The surface covered by this antibody Fv lay across the strands and loops of a pentapeptide repeat-containing protein from Cyanobacteriota, where exposed tryptophans and isoleucines sat among serines and charged residues.

Target sequence: MDTCELLKLYAVGERDFPETKLSNADLVGENLSGINLSRSIIWSTNLSNTSLKRANLMLTSLAWSDLSGANLSGANLSGADLSGANLSGADLRGADLSGTILIQVNLAGAIMPDGITQN

Starting Fv: VH: EVQLVQSGAEVKKPGSSVKVSCKASGGTSSRLAVSWVRQAPGQGLEWMGGIIPLYDFINYAQKFQGRVTITADESTSTAYMELSSLRSEDTAVYYCARGNEGDSTEPGLFTSWGQGTLVTVSS VL: NFMLTQPHSVSESPGKTVTISCTRSSGNIGKHGLYWYQQRPGSAPTTVIYRNNQRPSGVPDRFSGSIDSSSNSASLTISGLKTEDEADYYCQSFDPSLDSGVFGGGTKLTVL

Predicted structure:
């Protein structure tokens, strides 16, 4: 699935996109609040300044993706792979990070699930 | 921690197929890629393809597209690689490789290697 | 497609330091991880570096990996060389935009 197709379906109310391959995409600044991308492959994707409020990203691989400044408040990231991802300045308040892989993640300035800003 | 145990050596005729198995003992995870790599005598390592069962993700190197099939059986923690239309240049040691639990999910992470399976293709 | 170029062979004396290079022909080396494998004669490969500079459990800290973005190259550095380090060394890179990976041609390390 490409980004154009995803955004068209989202615009008409579709939210359910589990097991989707969306690598190398550009989704800068998009509103994807409430999207279900569980068990998806989202490698090396630009999601900077994207709204992913309450998104379901359970078991999704976001390796090498840019999530800088993204709104991930209330998102389910349980079991997700964020290895090498950039989450600088992201909002993770209330996000579920249970079992999330955080190898080589940039968290500078991110608001963590408990509301504390990471240095 | 994980041991990858491969099926035994095989001798095959040109034009036939071979299916090599790779069983993981110890920790198992559907999120971890299982890759297949071969090495012809005196040559370097060559990536053939891989599978990530959690995502139903299967990819083959262009050189092998159409001749290789990679599958996994989660219930037995076993991956398989089948190579068809064998030629003499397919004589090689075939390795499976995988990451360990807690590693990232990308297919390029090989922290554990199987012992290798020699496949000899002779006329 | 891209290539990873390694020197064919390197040699050094026990106790010294050797560096093995790996240069990527296109794209950004290390962006999706650069891996190093050791293969002793007659044995399966083992991973000595993953994700540019990380060591798996059990790999001695005298093995280190680094990336030089300006030359688009990676280095495997082995300090305090031991005779047991005599092996072939391979770099590997994977690119999810190509869904494919490439090994370098390998470097034979001789410990004299």
């Amino acid at each position: 699935m490409d980004t154009c197709e995803l955004l068209k379906l989202y615009a008409v109310g579709e939210r359910d996109f589990p097991e989707t391959k969306l690598s190398n995409a550009d989704l800068v600044g998009e509103n994807l609040s409430g999207i279900n991308l569980s068990r998806s492959i989202i490698w090396s994707t630009n999601l900077s300044n994207t709204s992913l409020k309450r998104a379901n990203l359970m078991l999704t691989s976001l390796a090498w993706s840019d999530l800088s400044g993204a709104n991930l408040s209330g998102a389910n990231l349980s079991g997700a792979d964020l290895s090498g991802a950039n989450l600088s300045g992201a909002d993770l308040r209330g996000a579920d990070l249970s079992g999330t892989i955080l190898i080589q993640v940039n968290l500078a300035g991110a608001i963590m699930p408990d509301g504390i800003t990471q240095n | 921690e994980v041991q990858l145990v491969q099926s035994g050596a095989e001798v095959k005729k040109p034009g036939s197929s071979v299916k090599v198995s790779c069983k993981a003992s110890g920790g198992t995870s559907s999120r971890l890629a299982v890759s297949w790599v071969r090495q012809a005598p005196g040559q370097g390592l060559e990536w053939m393809g891989g599978i990530i069962p959690l995502y139903d993700f299967i990819n083959y190197a262009q050189k092998f597209q159409g001749r290789v099939t990679i599958t996994a059986d989660e219930s037995t923690s076993t991956a398989y690689m089948e190579l068809s239309s064998l030629r003499s240049e397919d004589t090689a040691v075939y390795y499976c490789a995988r990451g360990n639990e807690g590693d990232s999910t990308e297919p390029g992470l090989f922290t554990s290697w199987g012992q290798g399976t020699l496949v000899t293709v002779s006329s | 497609n891209f290539m990873l170029t390694q020197p064919h062979s390197v040699s050094e004396s026990p106790g010294k330091t050797v560096t093995i290079s790996c240069t990527r022909s296109s794209g950004n080396i290390g962006k999706h991880g650069l891996y190093w494998y050791q293969q002793r004669p007659g044995s399966a490969p083992t991973t000595v570096i993953y994700r540019n500079n990380q060591r798996p459990s059990g790999v001695p800290d005298r093995f280190s990996g680094s990336i030089d973005s300006s030359s688009n190259s990676a280095s495997l550095t082995i300090s305090g060389l031991k005779t047991e380090d005599e092996a072939d060394y391979y770099c590997q890179s994977f690119d999810p935009s190509l869904d494919s990976g490439v090994f370098g041609g390998g470097t034979k390390l001789t410990v004299l």

All structures and binding outcomes here were predicted by a model, not measured. Binder residues are marked HC (heavy chain) or LC (light chain) and numbered sequentially along each chain; unmarked residues belong to the target.

Initially, HC Ile52, HC Phe57, HC Pro107 and LC Phe94 surrounded the target's Trp43, while HC Glu106 and LC His32 met Trp64. HC Tyr55 lay along Arg39, Ser40 and Ile41. This Fv was the first running best.

## Design 1

HC Phe57Glu with HC Pro107Leu scored far below the start. Both original residues had touched Trp43, and the phenylalanine also met Lys21 and Ile41. The variant could not be placed reliably, so its contacts were unknown. A charge beside hydrophobic side chains, or a loosened CDR-H3, may have been responsible.

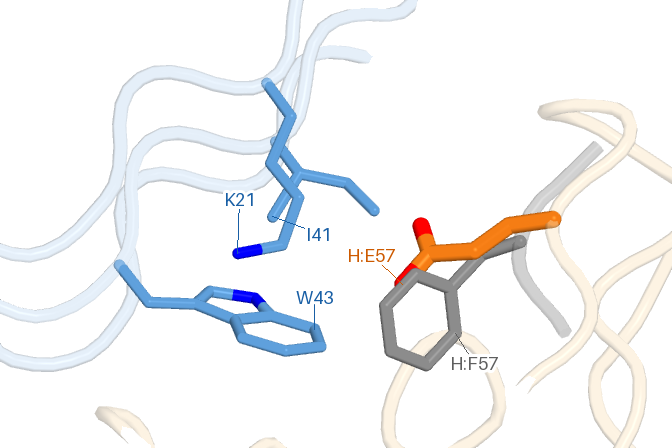
HC Phe57Glu overlaid on the earlier pose near Lys21, Ile41 and Trp43, with the old side chain gray, the new orange and target residues blue. The close-ups each come from a single predicted structure, whose polar contacts are dashed; only those that persist from model to model count as bonds in the text.

## Design 2

Pairing HC Leu54Tyr with HC Thr105His left the ranking about level, and neither was kept. The tyrosine, in CDR-H2, settled against Arg39 and Leu59, which leucine had only grazed, and hydrogen-bonded to Arg39. The histidine, in CDR-H3, lost threonine's side-chain hydrogen bonds to Ser61 and Asp81. Gain and loss may have cancelled.

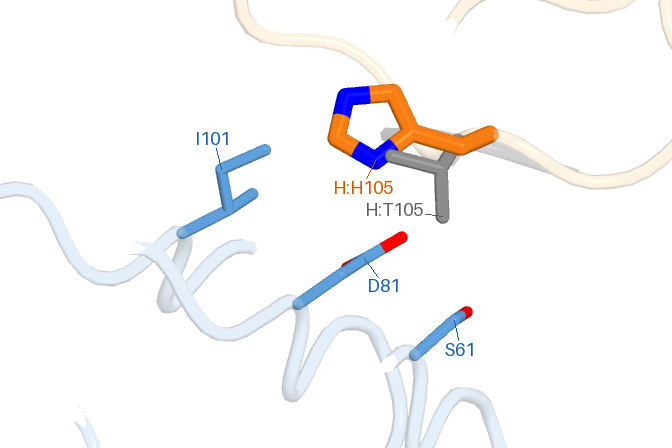
HC Thr105His beside Ser61, Asp81 and Ile101.

## Design 3

HC Leu54Phe outperformed the start in silico and became the running best. Its ring rested on Arg39 and Leu59, at the limit of leucine's reach. A broad aromatic face suits both arginine and aliphatic neighbours, which probably outweighed the loss of HC Tyr55's hydrogen bond to the Ser61 backbone.

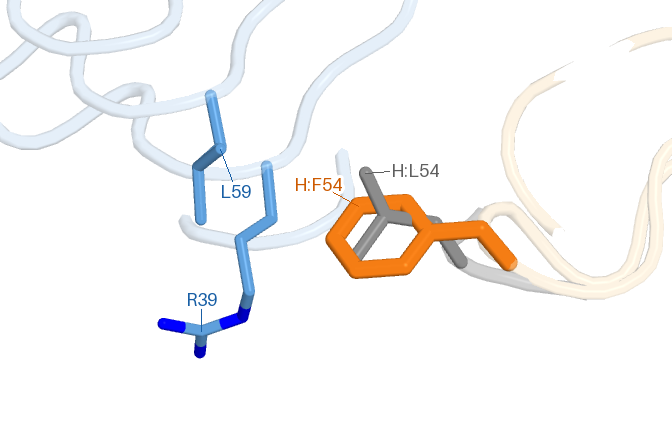
HC Leu54Phe beside Arg39 and Leu59.

## Design 4

With LC Gly33Leu, the Fv ranked far lower than the running best. Leucine pressed against Trp64, which glycine had scarcely reached, but its CDR-L1 neighbour LC His32 lost both Trp64 and a hydrogen bond to Ser44. LC Arg51's backbone bond to Gln104 also disappeared. The added bulk apparently displaced useful contacts.

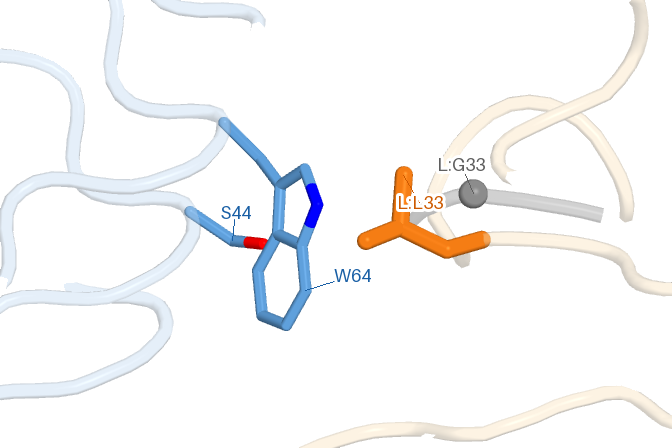
LC Gly33Leu near Ser44 and Trp64, with the old binder overlaid on the new pose.

## Design 5

HC Ser104Thr scored on a par with the running best and was not retained. This CDR-H3 serine had hydrogen-bonded to Ser83, whereas threonine merely brushed Asp81, suggesting that the bond contributed little.

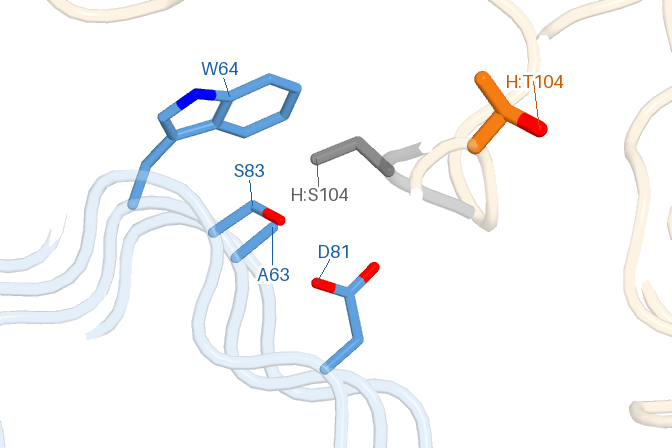
HC Ser104Thr among Ala63, Trp64, Asp81 and Ser83.

## Design 6

Together, HC Phe57Leu and HC Glu106Pro ranked about level with the running best, which stayed in place. Leucine held Trp43 but lost Ile41. Proline kept glutamate's contacts with both tryptophans, added Ala63 and removed a negative charge near Asp81, perhaps offsetting that loss.

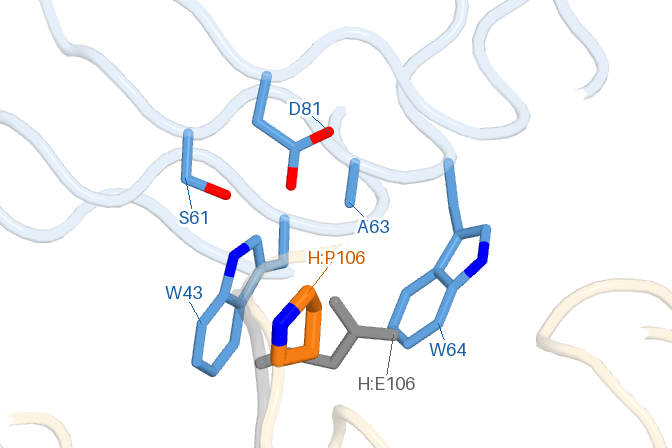
HC Glu106Pro near Trp43, Ala63, Trp64 and Asp81.

## Design 7

HC Leu32Gln plus LC Asp99Asn scored above the running best, and both were carried forward. HC position 32, in CDR-H1, had no stable target contact before or after, and the CDR-L3 asparagine lost aspartate's contact with Trp43. The HC Tyr55 backbone gained a hydrogen bond to Lys21, but contacts at the mutated sites did not explain the improvement.

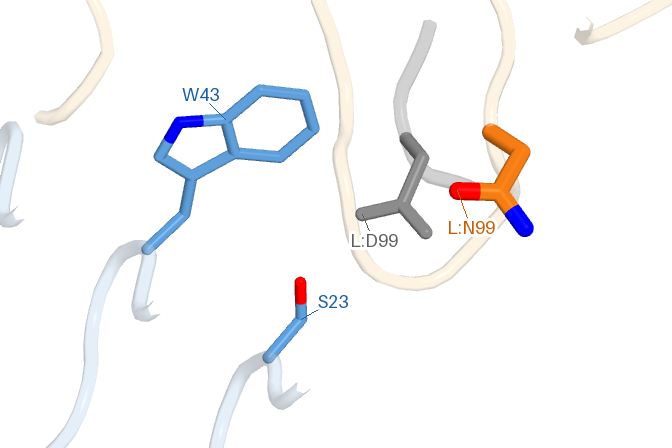
LC Asp99Asn beside Ser23 and Trp43.

## Design 8

The reversion LC Asn99Asp, combined with LC Gly101Ala, ranked higher and gave the new running best. Unlike asparagine, aspartate touched Trp43 and hydrogen-bonded to Ser23. Alanine, like glycine before it, made no lasting target contact, though it may have stiffened CDR-L3. Neither mutation could be credited separately.

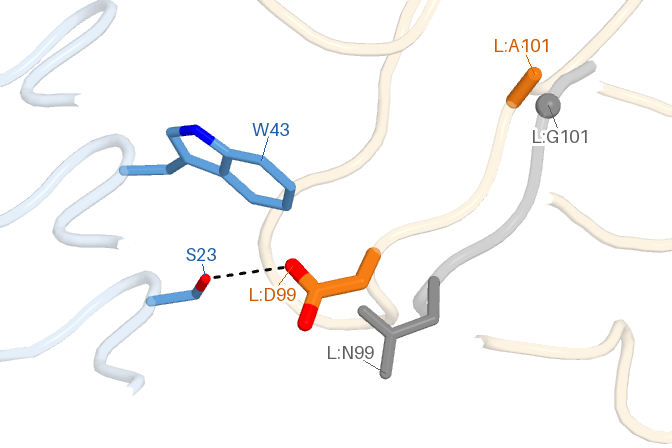
LC Asn99Asp and LC Gly101Ala with Ser23 and Trp43.

## Design 9

HC Phe57Met underperformed the running best in silico. Methionine still reached Lys21 and Trp43 but lost Ile41. A flexible chain probably filled this hydrophobic patch less well than a flat ring.

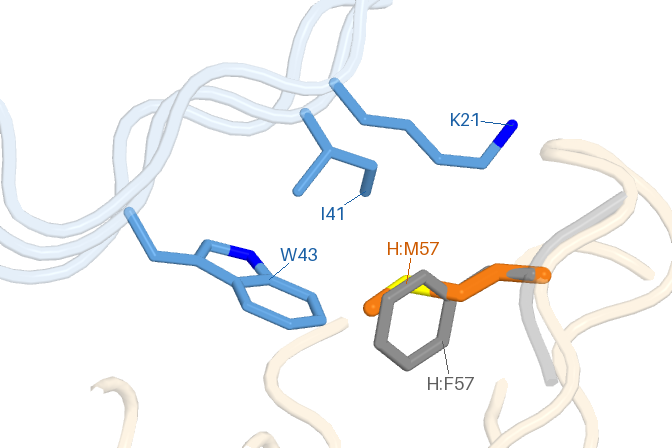
HC Phe57Met beside Lys21, Ile41 and Trp43.

## Design 10

Introducing HC Ser104Asp put the design below the running best. Serine had by now only skimmed the target, whereas aspartate hydrogen-bonded to Ser83 and leaned on Ile101. These contacts may not have repaid the cost of stripping water from a carboxylate near the acidic Asp81.

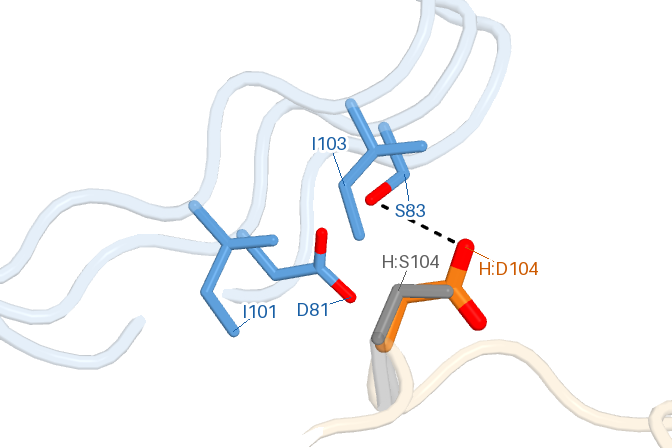
HC Ser104Asp among Asp81, Ser83, Ile101 and Ile103.

## Design 11

The reversion HC Phe54Leu ranked lower than the running best. Leucine lost Arg39 and hardly reached Leu59. HC Arg31 also left Leu59, and LC Asp99 lost its bond to Ser23. Mirroring design 3, this supported the value of a ring here.

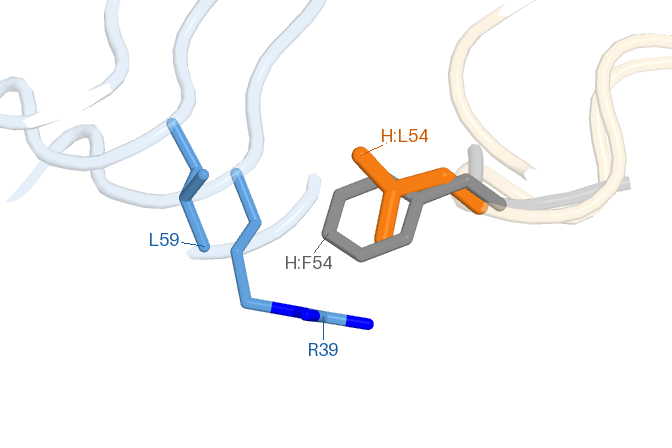
HC Phe54Leu beside Arg39 and Leu59.

## Design 12

HC Tyr55Thr scored below the running best. This CDR-H2 tyrosine had spanned Arg39, Ser40, Ile41 and Ser61 and hydrogen-bonded to the Leu59 backbone. Threonine kept only Ile41, presumably being too short despite also bearing a hydroxyl. Elsewhere, LC Asp99 traded its Ser23 bond for a salt bridge with Lys21.

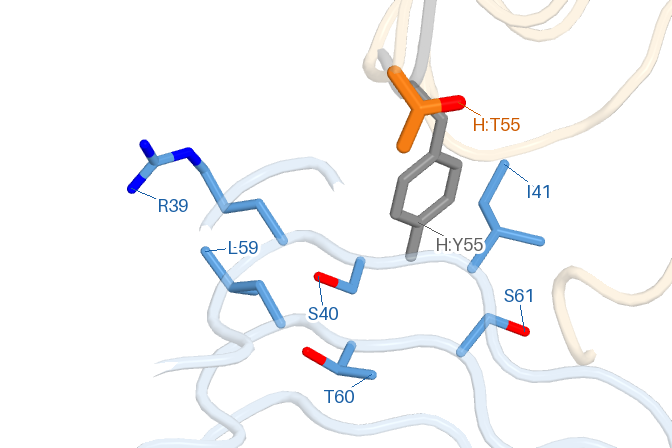
HC Tyr55Thr among Arg39, Ser40, Ile41, Leu59 and Ser61.

## Design 13

Combining HC Phe54Tyr and HC Thr105Ser gave a design that ranked far lower than the running best. Tyrosine kept Leu59 but lost Arg39, and serine bonded to Asp81 only through its backbone, without threonine's side-chain bond. The same tyrosine had engaged Arg39 in design 2, so its fit seemed to depend on context, and the blame could not be assigned to either mutation.

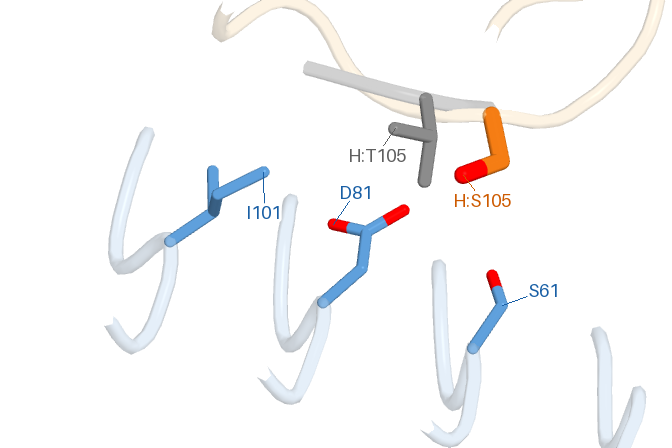
HC Thr105Ser beside Ser61, Asp81 and Ile101.

## Design 14

HC Val34Ala with HC Phe54Leu underperformed the running best in silico. Neither residue at HC position 34, in CDR-H1, engaged the target steadily, while leucine only grazed Arg39 and Leu59. Given design 11, losing the ring was probably enough to explain the drop, despite new hydrogen bonds from HC Tyr55 and HC Ser104.

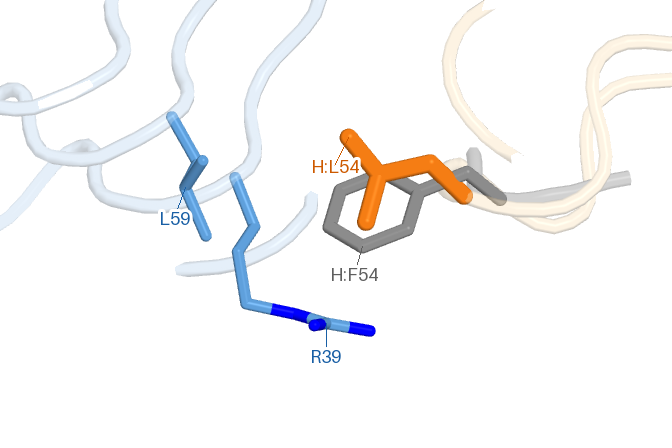
HC Phe54Leu with Arg39 and Leu59.

## What the target wants

Design 8 was the overall best, scoring far above the start with a confidently predicted interface. It carried HC Leu32Gln, HC Leu54Phe and LC Gly101Ala.

Final Fv: VH: EVQLVQSGAEVKKPGSSVKVSCKASGGTSSRQAVSWVRQAPGQGLEWMGGIIPFYDFINYAQKFQGRVTITADESTSTAYMELSSLRSEDTAVYYCARGNEGDSTEPGLFTSWGQGTLVTVSS VL: NFMLTQPHSVSESPGKTVTISCTRSSGNIGKHGLYWYQQRPGSAPTTVIYRNNQRPSGVPDRFSGSIDSSSNSASLTISGLKTEDEADYYCQSFDPSLDSAVFGGGTKLTVL

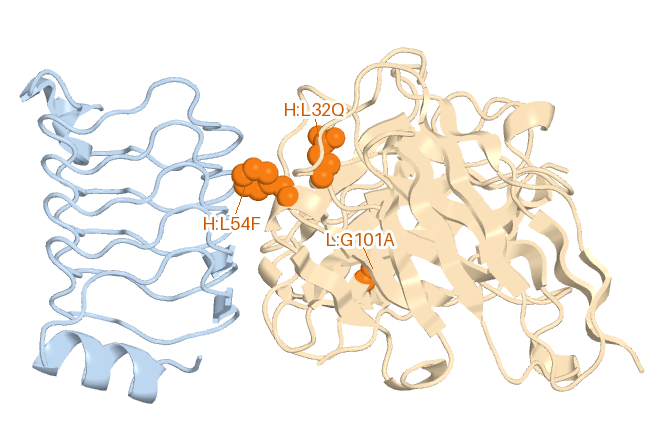
The final complex, with the target pale blue, the binder pale orange and side chains that differ from the start as orange spheres.

The predictions favored an aromatic CDR-H2: HC Phe54 over Arg39 and Leu59, HC Tyr55 stretching from Ile41 to the Leu59 backbone, and HC Phe57 bridging Lys21, Ile41 and Trp43. At each position, a lone nonaromatic replacement ranked lower.

The target's two tryptophans were covered by HC Ile52, HC Glu106, HC Pro107, LC His32 and LC Phe94, although the glutamate's charge appeared dispensable. The favored design also placed hydrogen-bonding side chains at HC Thr105 for Asp81, LC His32 for Ser44 and LC Asp99 for Ser23. None of these positions was tested alone.

The predictions disfavored bulk at LC Gly33, an acid at HC position 104 and, less certainly, an acid at HC position 57. Overall, they favored rings that covered the target's exposed side chains while leaving neighbouring loops in place, and did not reliably reward an extra hydrogen bond.